The target is 7,8-dihydroneopterin aldolase.

Target sequence: MPTKPSKKAPSNSKSGPRASLPTGTLVLSGLTAFGYHGNNPAERKLGQTFSADIEVMLDTQRAATTDHLVDTLSYPVVERIARQILEGKPANLLETVAERIASALLKQPRVVQVTVRVTKRPPLANLAAFTVEITRPVEISNLPQ

Starting minibinder sequence: MKKIETEDSVELESDDGSLRVRVRFMKLGDREMALFTIRFGGNTYYFWLNRSDAEELIRYIERNAENPEAIRELLRSLQ

Co-folded model of the target and the binder:
């Protein structure tokens, strides 16, 4: 897709005020879990603590009218999904781990967008902290192509 | 490729904007360090390097800013 200078305010009609963008953001910060992700054999064998910060944008319109927990995503569900992935099947790249978390959360009801940051602090590397941040789904208009 | 330097920072951007790099130099204790923020492929990567490694990496990125495959390989090798 050719480049588009999309640096601009949302000049569209904002889909109207009544269309409402009834979104809530669920934020989970500082989740830690022990896992074996890594691109080198020592990381895969020894493991390390990973941390994650997660922001989930939710469509809250229906939950407000039904007052049922099934219509909204809760903090413990997000934590459990993220922890299971961080503790689960090893991946070579942190972006793979972040993608797994984002994909799993996007399958949950009412999820509009997810931002995931995954951080490792390898004790033997020249790097001090390495973080990958992704946002899904990707908004093409915000990415130069 | 565009490059902007200040006393304590370097910013780089590829012609098509698919790569954007910001490097901030600062001291952590007695060590000079650099924080890299790299946007590429819809993802953002953050990491720290000491100053000499950072300057070497900046030169590599400058030479390869218009080669997306080289940048992808670099980022994978850092993980």
């Amino acid at each position: 897709m050719p480049t588009k200078p999309s640096k601009k305010a949302p000049s569209n009609s904002k889909s109207g005020p009544r269309a409402s963008l009834p979104t809530g953001t669920l934020v989970l910060s500082g989740l830690t879990a022990f896992g074996y992700h890594g691109n080198n054999p020592a990381e895969r064998k020894l493991g390390q603590t990973f941390s994650a910060d997660i922001e989930v944008m939710l469509d809250t319109q229906r939950a407000a009218t039904t007052d049922h927990l099934v219509d909204t995503l809760s903090y413990p569900v997000v934590e459990r999904i993220a922890r299971q992935i961080l503790e689960g099947k090893p991946a070579n790249l942190l972006e793979t781990v972040a993608e797994r978390i984002a994909s799993a959360l996007l399958k949950q009801p009412r999820v509009v967008q997810v931002t995931v940051r995954v951080t490792k602090r390898p004790p033997l590397a020249n790097l001090a902290a390495f973080t990958v941040e992704i946002t899904r789904p990707v908004e093409i208009s915000n990415l130069p192509q | 490729m565009k490059k902007i330097e200040t006393e304590d920072s370097v910013e780089l951007e590829s012609d098509d904007g698919s790569l954007r790099v910001r490097v901030r130099f600062m001291k952590l204790g007695d060590r000079e360090m650099a924080l890299f923020t790299i946007r590429f492929g819809g993802n953002t990567y953050y990491f720290w390097l000491n100053r000499s490694d950072a300057e070497e990496l900046i030169r590599y990125i400058e030479r390869n800013a218009e080669n997306p495959e080289a940048i992808r390989e670099l980022l994978r090798s850092l993980q």

Nothing here is measured in a lab: every structure and every effect is a computed prediction.

## Design 1: Arg76 to Leu, Leu78 to Met

The starting binder is the first template, the best design so far, on which edits are made. In its second helix, Arg76 rests on target Leu93 and Leu78 on target Phe130. Arg76 to Leu with Leu78 to Met gives no appreciable change in predicted affinity, so the template stays. The binder shifts, leaving Leu76 without a steady partner and Met78 against target Pro144, which may offset the lost packing.

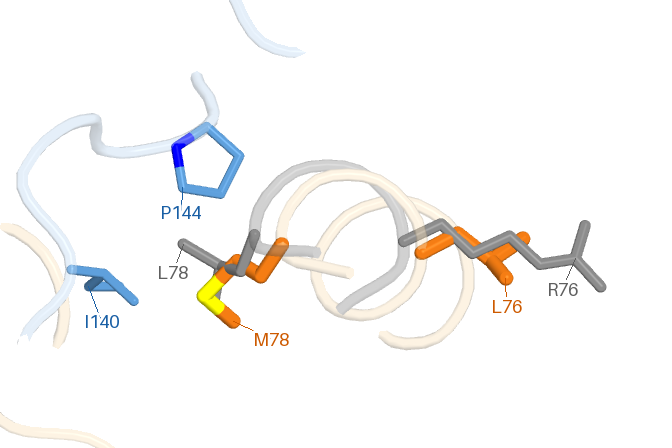
Arg76 to Leu and Leu78 to Met near target Ile140 and Pro144, with the old binder laid onto the new pose (old side chains gray, new ones orange, target residues blue). The close-ups each come from a single predicted structure, whose polar contacts are dashed; the text counts only contacts that most of the models share.

## Design 2: Asn43 to Ile

Asn43, on the binder's fifth strand, touches target Ile134 and hydrogen-bonds to target Arg136. If Asn43 to Ile is tested, it should come out level with the template, which is kept. The binder moves, Ile43 finds no lasting contact, and binder Arg76 leaves target Leu93. The contacts do not explain why this costs so little.

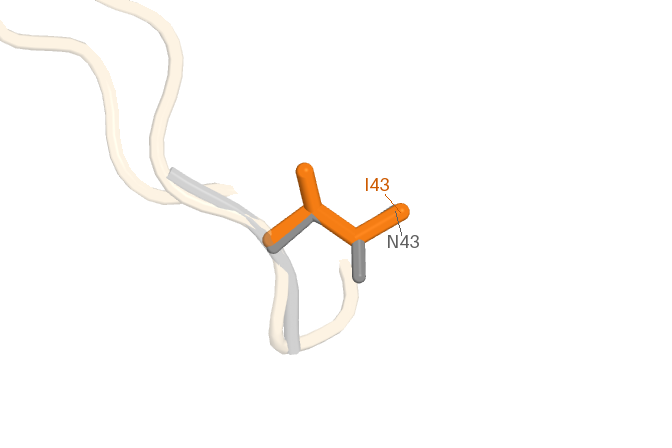
Asn43 to Ile, with the old binder laid onto the new pose and no target residue near enough to draw.

## Design 3: Tyr46 to Asn

On the same strand, Tyr46 pairs its backbone with target Thr131, lies against that residue and hydrogen-bonds to target Glu133. Here Tyr46 to Asn lowers predicted binding and is dropped. The binder cannot be placed reliably. Asparagine is probably too short to reach the glutamate.

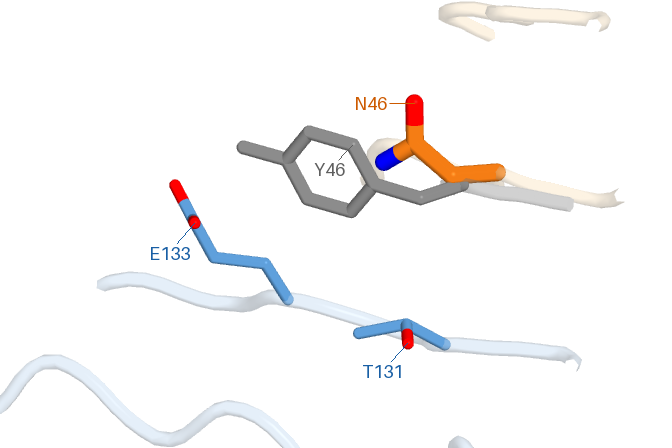
Tyr46 to Asn, with target Thr131 and Glu133.

## Design 4: Leu28 to Ile, Arg39 to Lys

Binder Leu28 and Arg39, on the third and fourth strands, have no steady target contact. With Leu28 to Ile and Arg39 to Lys, the binder is expected to bind about as well as before, and neither edit is kept. Both new residues also lack partners, a likely reason, although binder Asp53 gains a hydrogen bond to target Asn126.

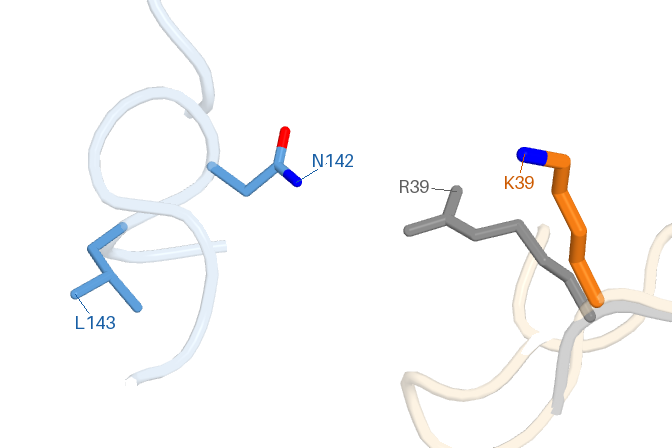
Arg39 to Lys, with target Asn142 and Leu143.

## Design 5: Asp16 to Leu

Asp16, in a binder loop, only grazes target Pro144 and Gln145. The Asp16 to Leu variant shows a predicted loss in affinity and is discarded. No dependable pose emerges. Such faint contacts hardly explain the loss; the loop may simply prefer a polar residue.

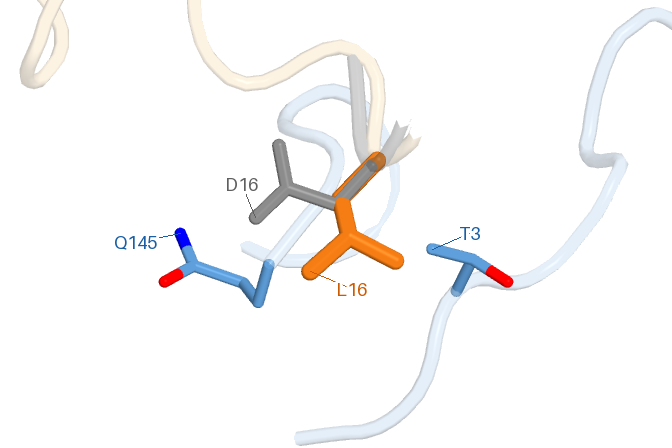
Asp16 to Leu, laid onto the earlier pose, with target Thr3 and Gln145.

## Design 6: Leu78 to Tyr

Binder Leu78 sits against target Phe130. If Leu78 to Tyr is tested, it should fall behind the template, so leucine stays. The binder's placement becomes uncertain. A rigid ring with a polar hydroxyl may fit this hydrophobic spot poorly.

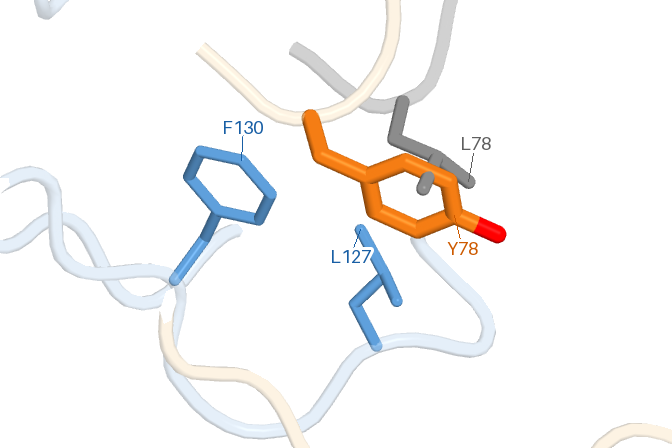
Leu78 to Tyr, laid onto the earlier pose, with target Leu127 and Phe130.

## Design 7: Trp48 to Glu

Trp48, on the binder's fifth strand, leans on target Ala128. Here Trp48 to Glu raises predicted binding, and this design becomes the template. Glu48 only brushes target Leu127, Ala128 and Ala129, while binder Arg76 loses target Leu93. The contacts do not account for the gain, though removing a bulky ring may help the strand settle beside the target loop.

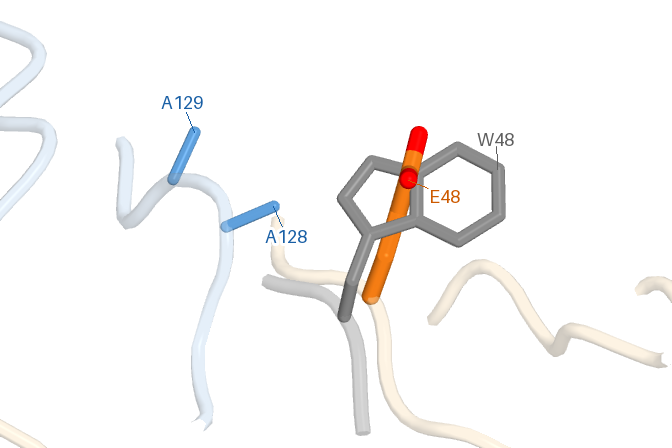
Trp48 to Glu, with target Ala128 and Ala129.

## Design 8: Asn43 to His

Binder Asn43 still touches target Ile134 and hydrogen-bonds to target Arg136. With Asn43 to His, the binder is predicted to bind better, and the edit joins Glu48 in the template. His43 nestles against target Glu95, Val132 and Ile134 and hydrogen-bonds to target Glu99, while binder Arg76 regains target Leu93. Histidine offers both a flat packing surface and polar nitrogens, which likely suits this partly hydrophobic, partly acidic site. Isoleucine's side chain cannot make such a bond.

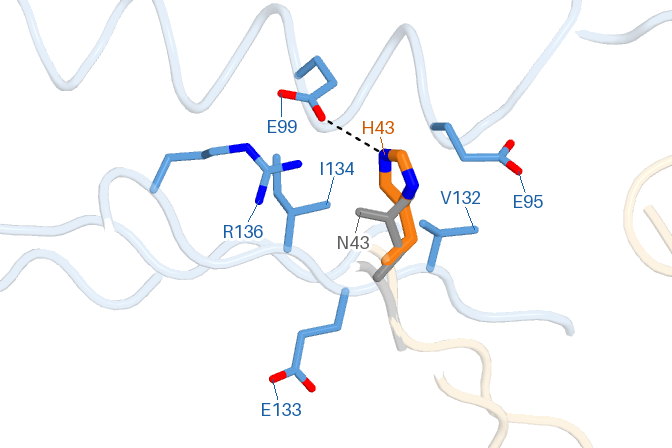
Asn43 to His, with target Glu95, Glu99, Val132, Glu133, Ile134 and Arg136.

## Design 9: Tyr45 to Trp

Tyr45, on the binder's fifth strand, contacts target Glu95, Phe130 and Val132 and hydrogen-bonds to the glutamate. The Tyr45 to Trp variant shows a large computed loss in affinity and is rejected. It has no reliable bound arrangement. Tryptophan is larger and lacks the hydroxyl, so it probably disturbs both the fit and the bond.

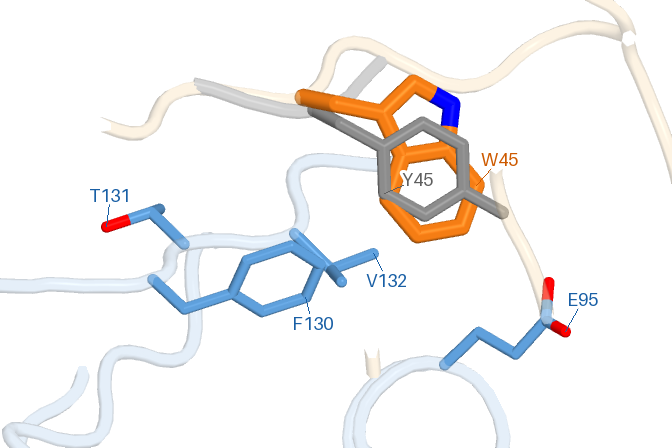
Tyr45 to Trp, with target Glu95, Phe130, Thr131 and Val132.

## Design 10: Leu49 to Tyr

Further along that strand, Leu49 lies against target Leu127. If Leu49 to Tyr is tested, it should come out far behind the template, which stands. Tyr49 gives up that packing and merely skims target Asn126, suggesting that the ring is too large to sit where leucine does.

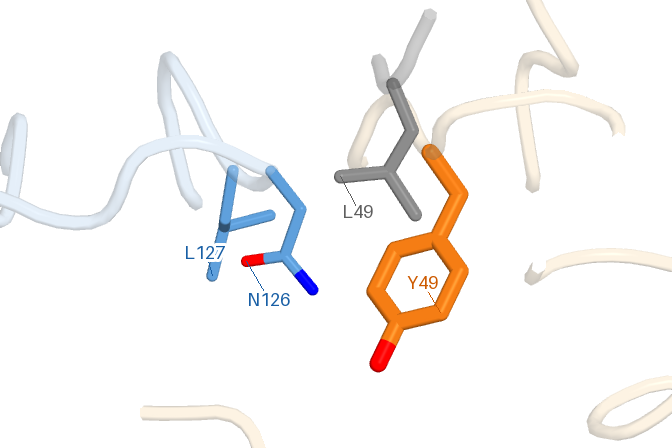
Leu49 to Tyr, with target Asn126 and Leu127.

## Design 11: Leu78 to Val

In the current template, Leu78 reaches both Leu127 and Phe130 of the target. Here Leu78 to Val lowers modelled binding and is not kept. Val78 retains only target Phe130, and binder Arg76 slips off target Leu93. Valine seems too short to span the patch, and it is also less suited to helices.

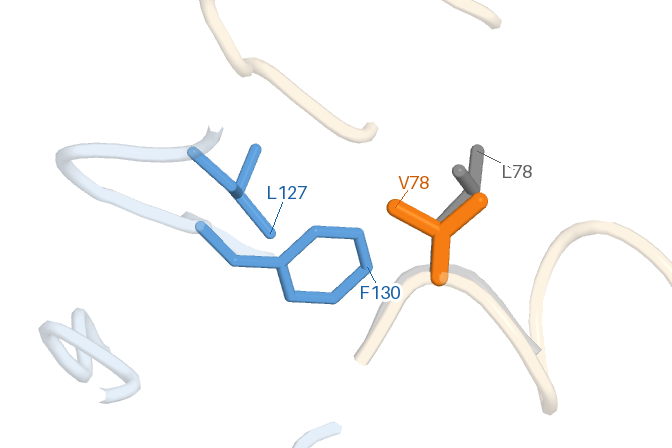
Leu78 to Val, with target Leu127 and Phe130.

## Design 12: Glu48 to His, Leu75 to Ser

Binder Glu48 lightly touches target Leu127 and Ala129, while Leu75, in the binder's second helix, grazes target Phe130. With Glu48 to His and Leu75 to Ser, the binder is expected to bind far worse, and both edits are dropped. Its position is unresolved. Serine may weaken the helix's hydrophobic support, but the two effects cannot be separated.

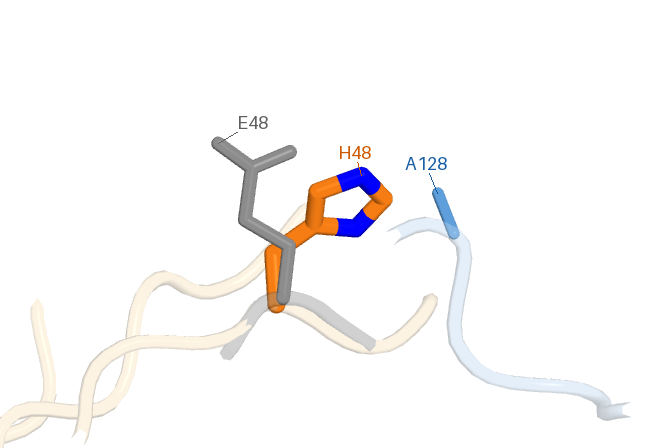
Glu48 to His, laid onto the earlier pose, with target Ala128.

## Design 13: Leu75 to His

Binder Leu75, with its faint contact to target Phe130, now changes alone. Leu75 to His gives a large predicted loss in affinity and is discarded. Again no trustworthy pose appears. So slight a contact explains little; leucine may instead help hold the binder's helix against its own sheet.

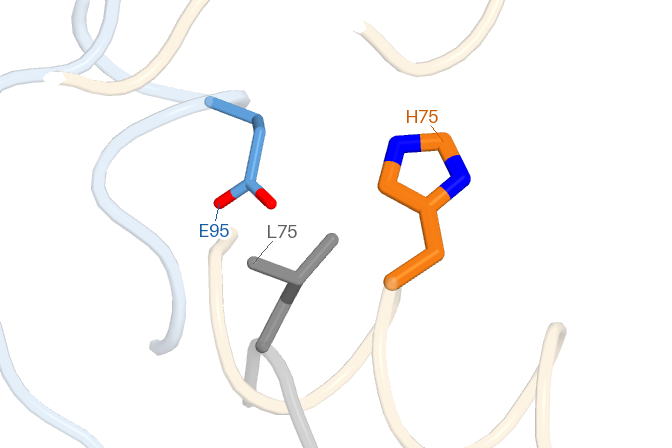
Leu75 to His, laid onto the earlier pose, with target Glu95.

## Design 14: Leu78 to Tyr

This edit returns on a template carrying His43 and Glu48, where Leu78 contacts target Leu127 and Phe130. If tested here, Leu78 to Tyr should land far behind the template, so leucine again stays. Tyr78 keeps only target Phe130, and binder Leu49 also loses target Leu127. A new backbone hydrogen bond between binder Gln79 and target Asn39 apparently cannot make up for the lost hydrophobic packing.

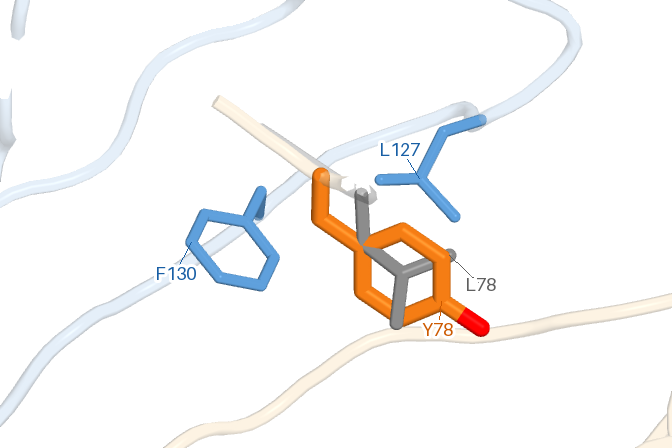
Leu78 to Tyr, with target Leu127 and Phe130.

## Design 15: Leu49 to Ala, Ala65 to Leu

Binder Leu49 rests on target Leu127, while Ala65, in a binder loop, has no steady target contact. Here Leu49 to Ala with Ala65 to Leu raises predicted binding, and both enter the template. Ala49 scarcely reaches target Leu127 and Leu65 has no target partner, so the contacts leave the gain unexplained. Less bulk at position 49 would fit tyrosine's poor result, but neither edit can be credited alone.

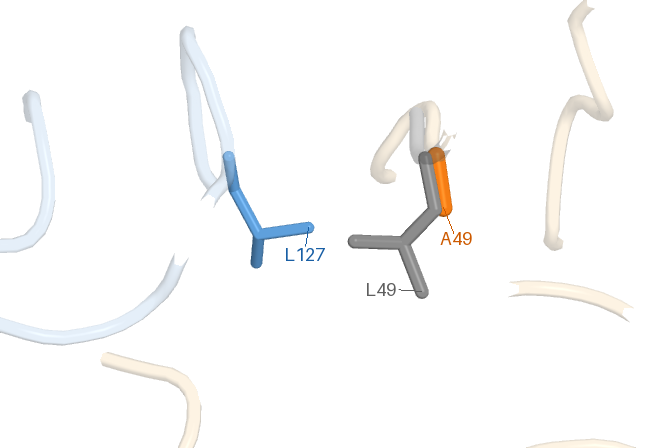
Leu49 to Ala, with target Leu127.

## Design 16: Tyr46 to Arg

Binder Tyr46 lies against target Thr131 and Glu133, pairing backbones with the first and hydrogen-bonding to the second. With Tyr46 to Arg, the binder is predicted to bind about as well as before, and the template keeps tyrosine. Arg46 preserves the backbone bond and forms a salt bridge with target Glu133. Arginine is much longer than asparagine, and this charge pairing plausibly replaces the ring's contribution.

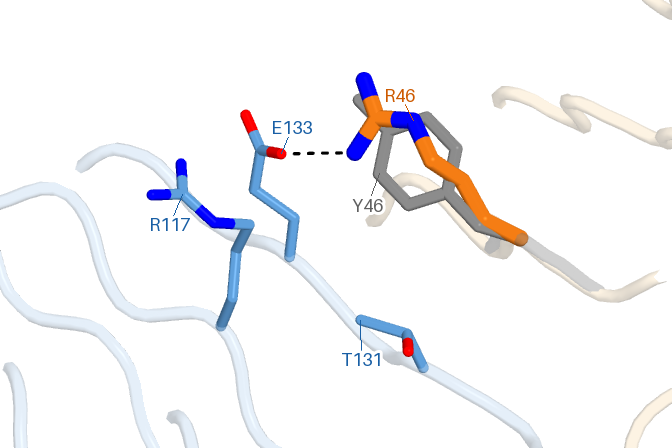
Tyr46 to Arg, with target Arg117, Thr131 and Glu133.

## Design 17: Asp53 to Ser

Asp53, in the template's first helix, hydrogen-bonds to target Asn126. The Asp53 to Ser variant shows a large predicted loss in affinity and is rejected. Ser53 holds no steady contact, probably because it is too short to reach the asparagine.

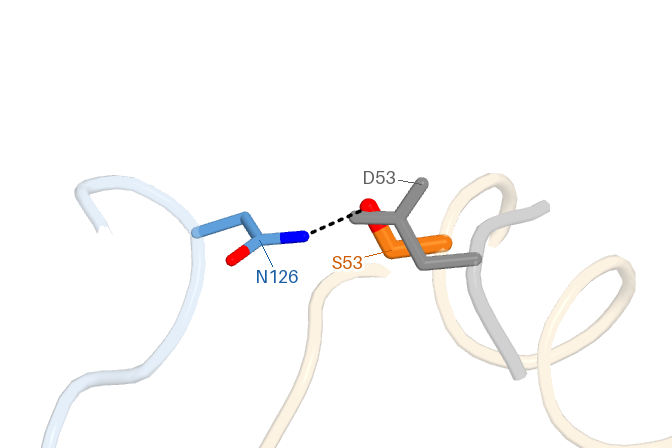
Asp53 to Ser, with target Asn126.

## What the target wants

Design 15 is the best overall and is predicted to bind far better than the start. It carries Asn43 to His, Trp48 to Glu, Leu49 to Ala and Ala65 to Leu.

Final sequence: MKKIETEDSVELESDDGSLRVRVRFMKLGDREMALFTIRFGGHTYYFEANRSDAEELIRYIERNLENPEAIRELLRSLQ

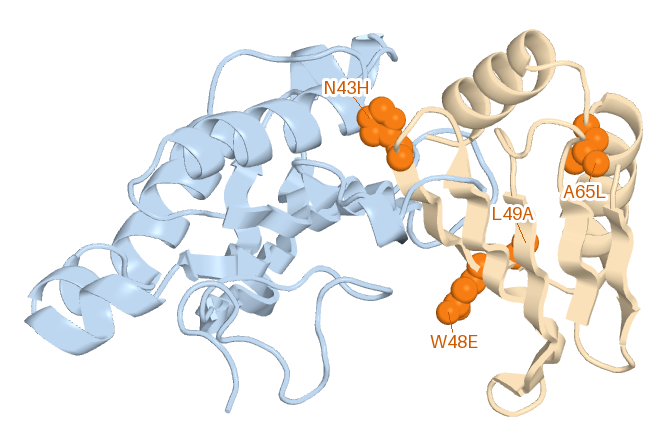
The whole final complex, with the target pale blue, the binder pale orange and side chains that differ from the start as orange spheres.

The predictions favor a binder strand that pairs with the target's own, through backbone bonds from Thr44 to target Glu133 and from Tyr46 to target Thr131. Along it, they favor histidine at 43 and tyrosine at 45, rings that cover hydrophobic surface while bonding to target Glu99 and Glu95, respectively. Position 46 appears to need a long side chain that can engage target Glu133, whether tyrosine or arginine.

Target Leu127 and Phe130 form a hydrophobic patch covered by binder Phe47 and Leu78. Around it, binder Asp53 bonds to target Asn126, and binder Gln79 bonds to target Leu94, Glu95 and Lys120. Binder Arg76 touches target Leu93, though that contact seems dispensable.

The predictions also favor keeping binder Leu75 and Asp16 despite their faint contacts, and glutamate over tryptophan at 48. They argue against extra bulk in the form of tryptophan at 45 or tyrosine at 49 or 78, and against shortening the side chains at 46, 53 and 78.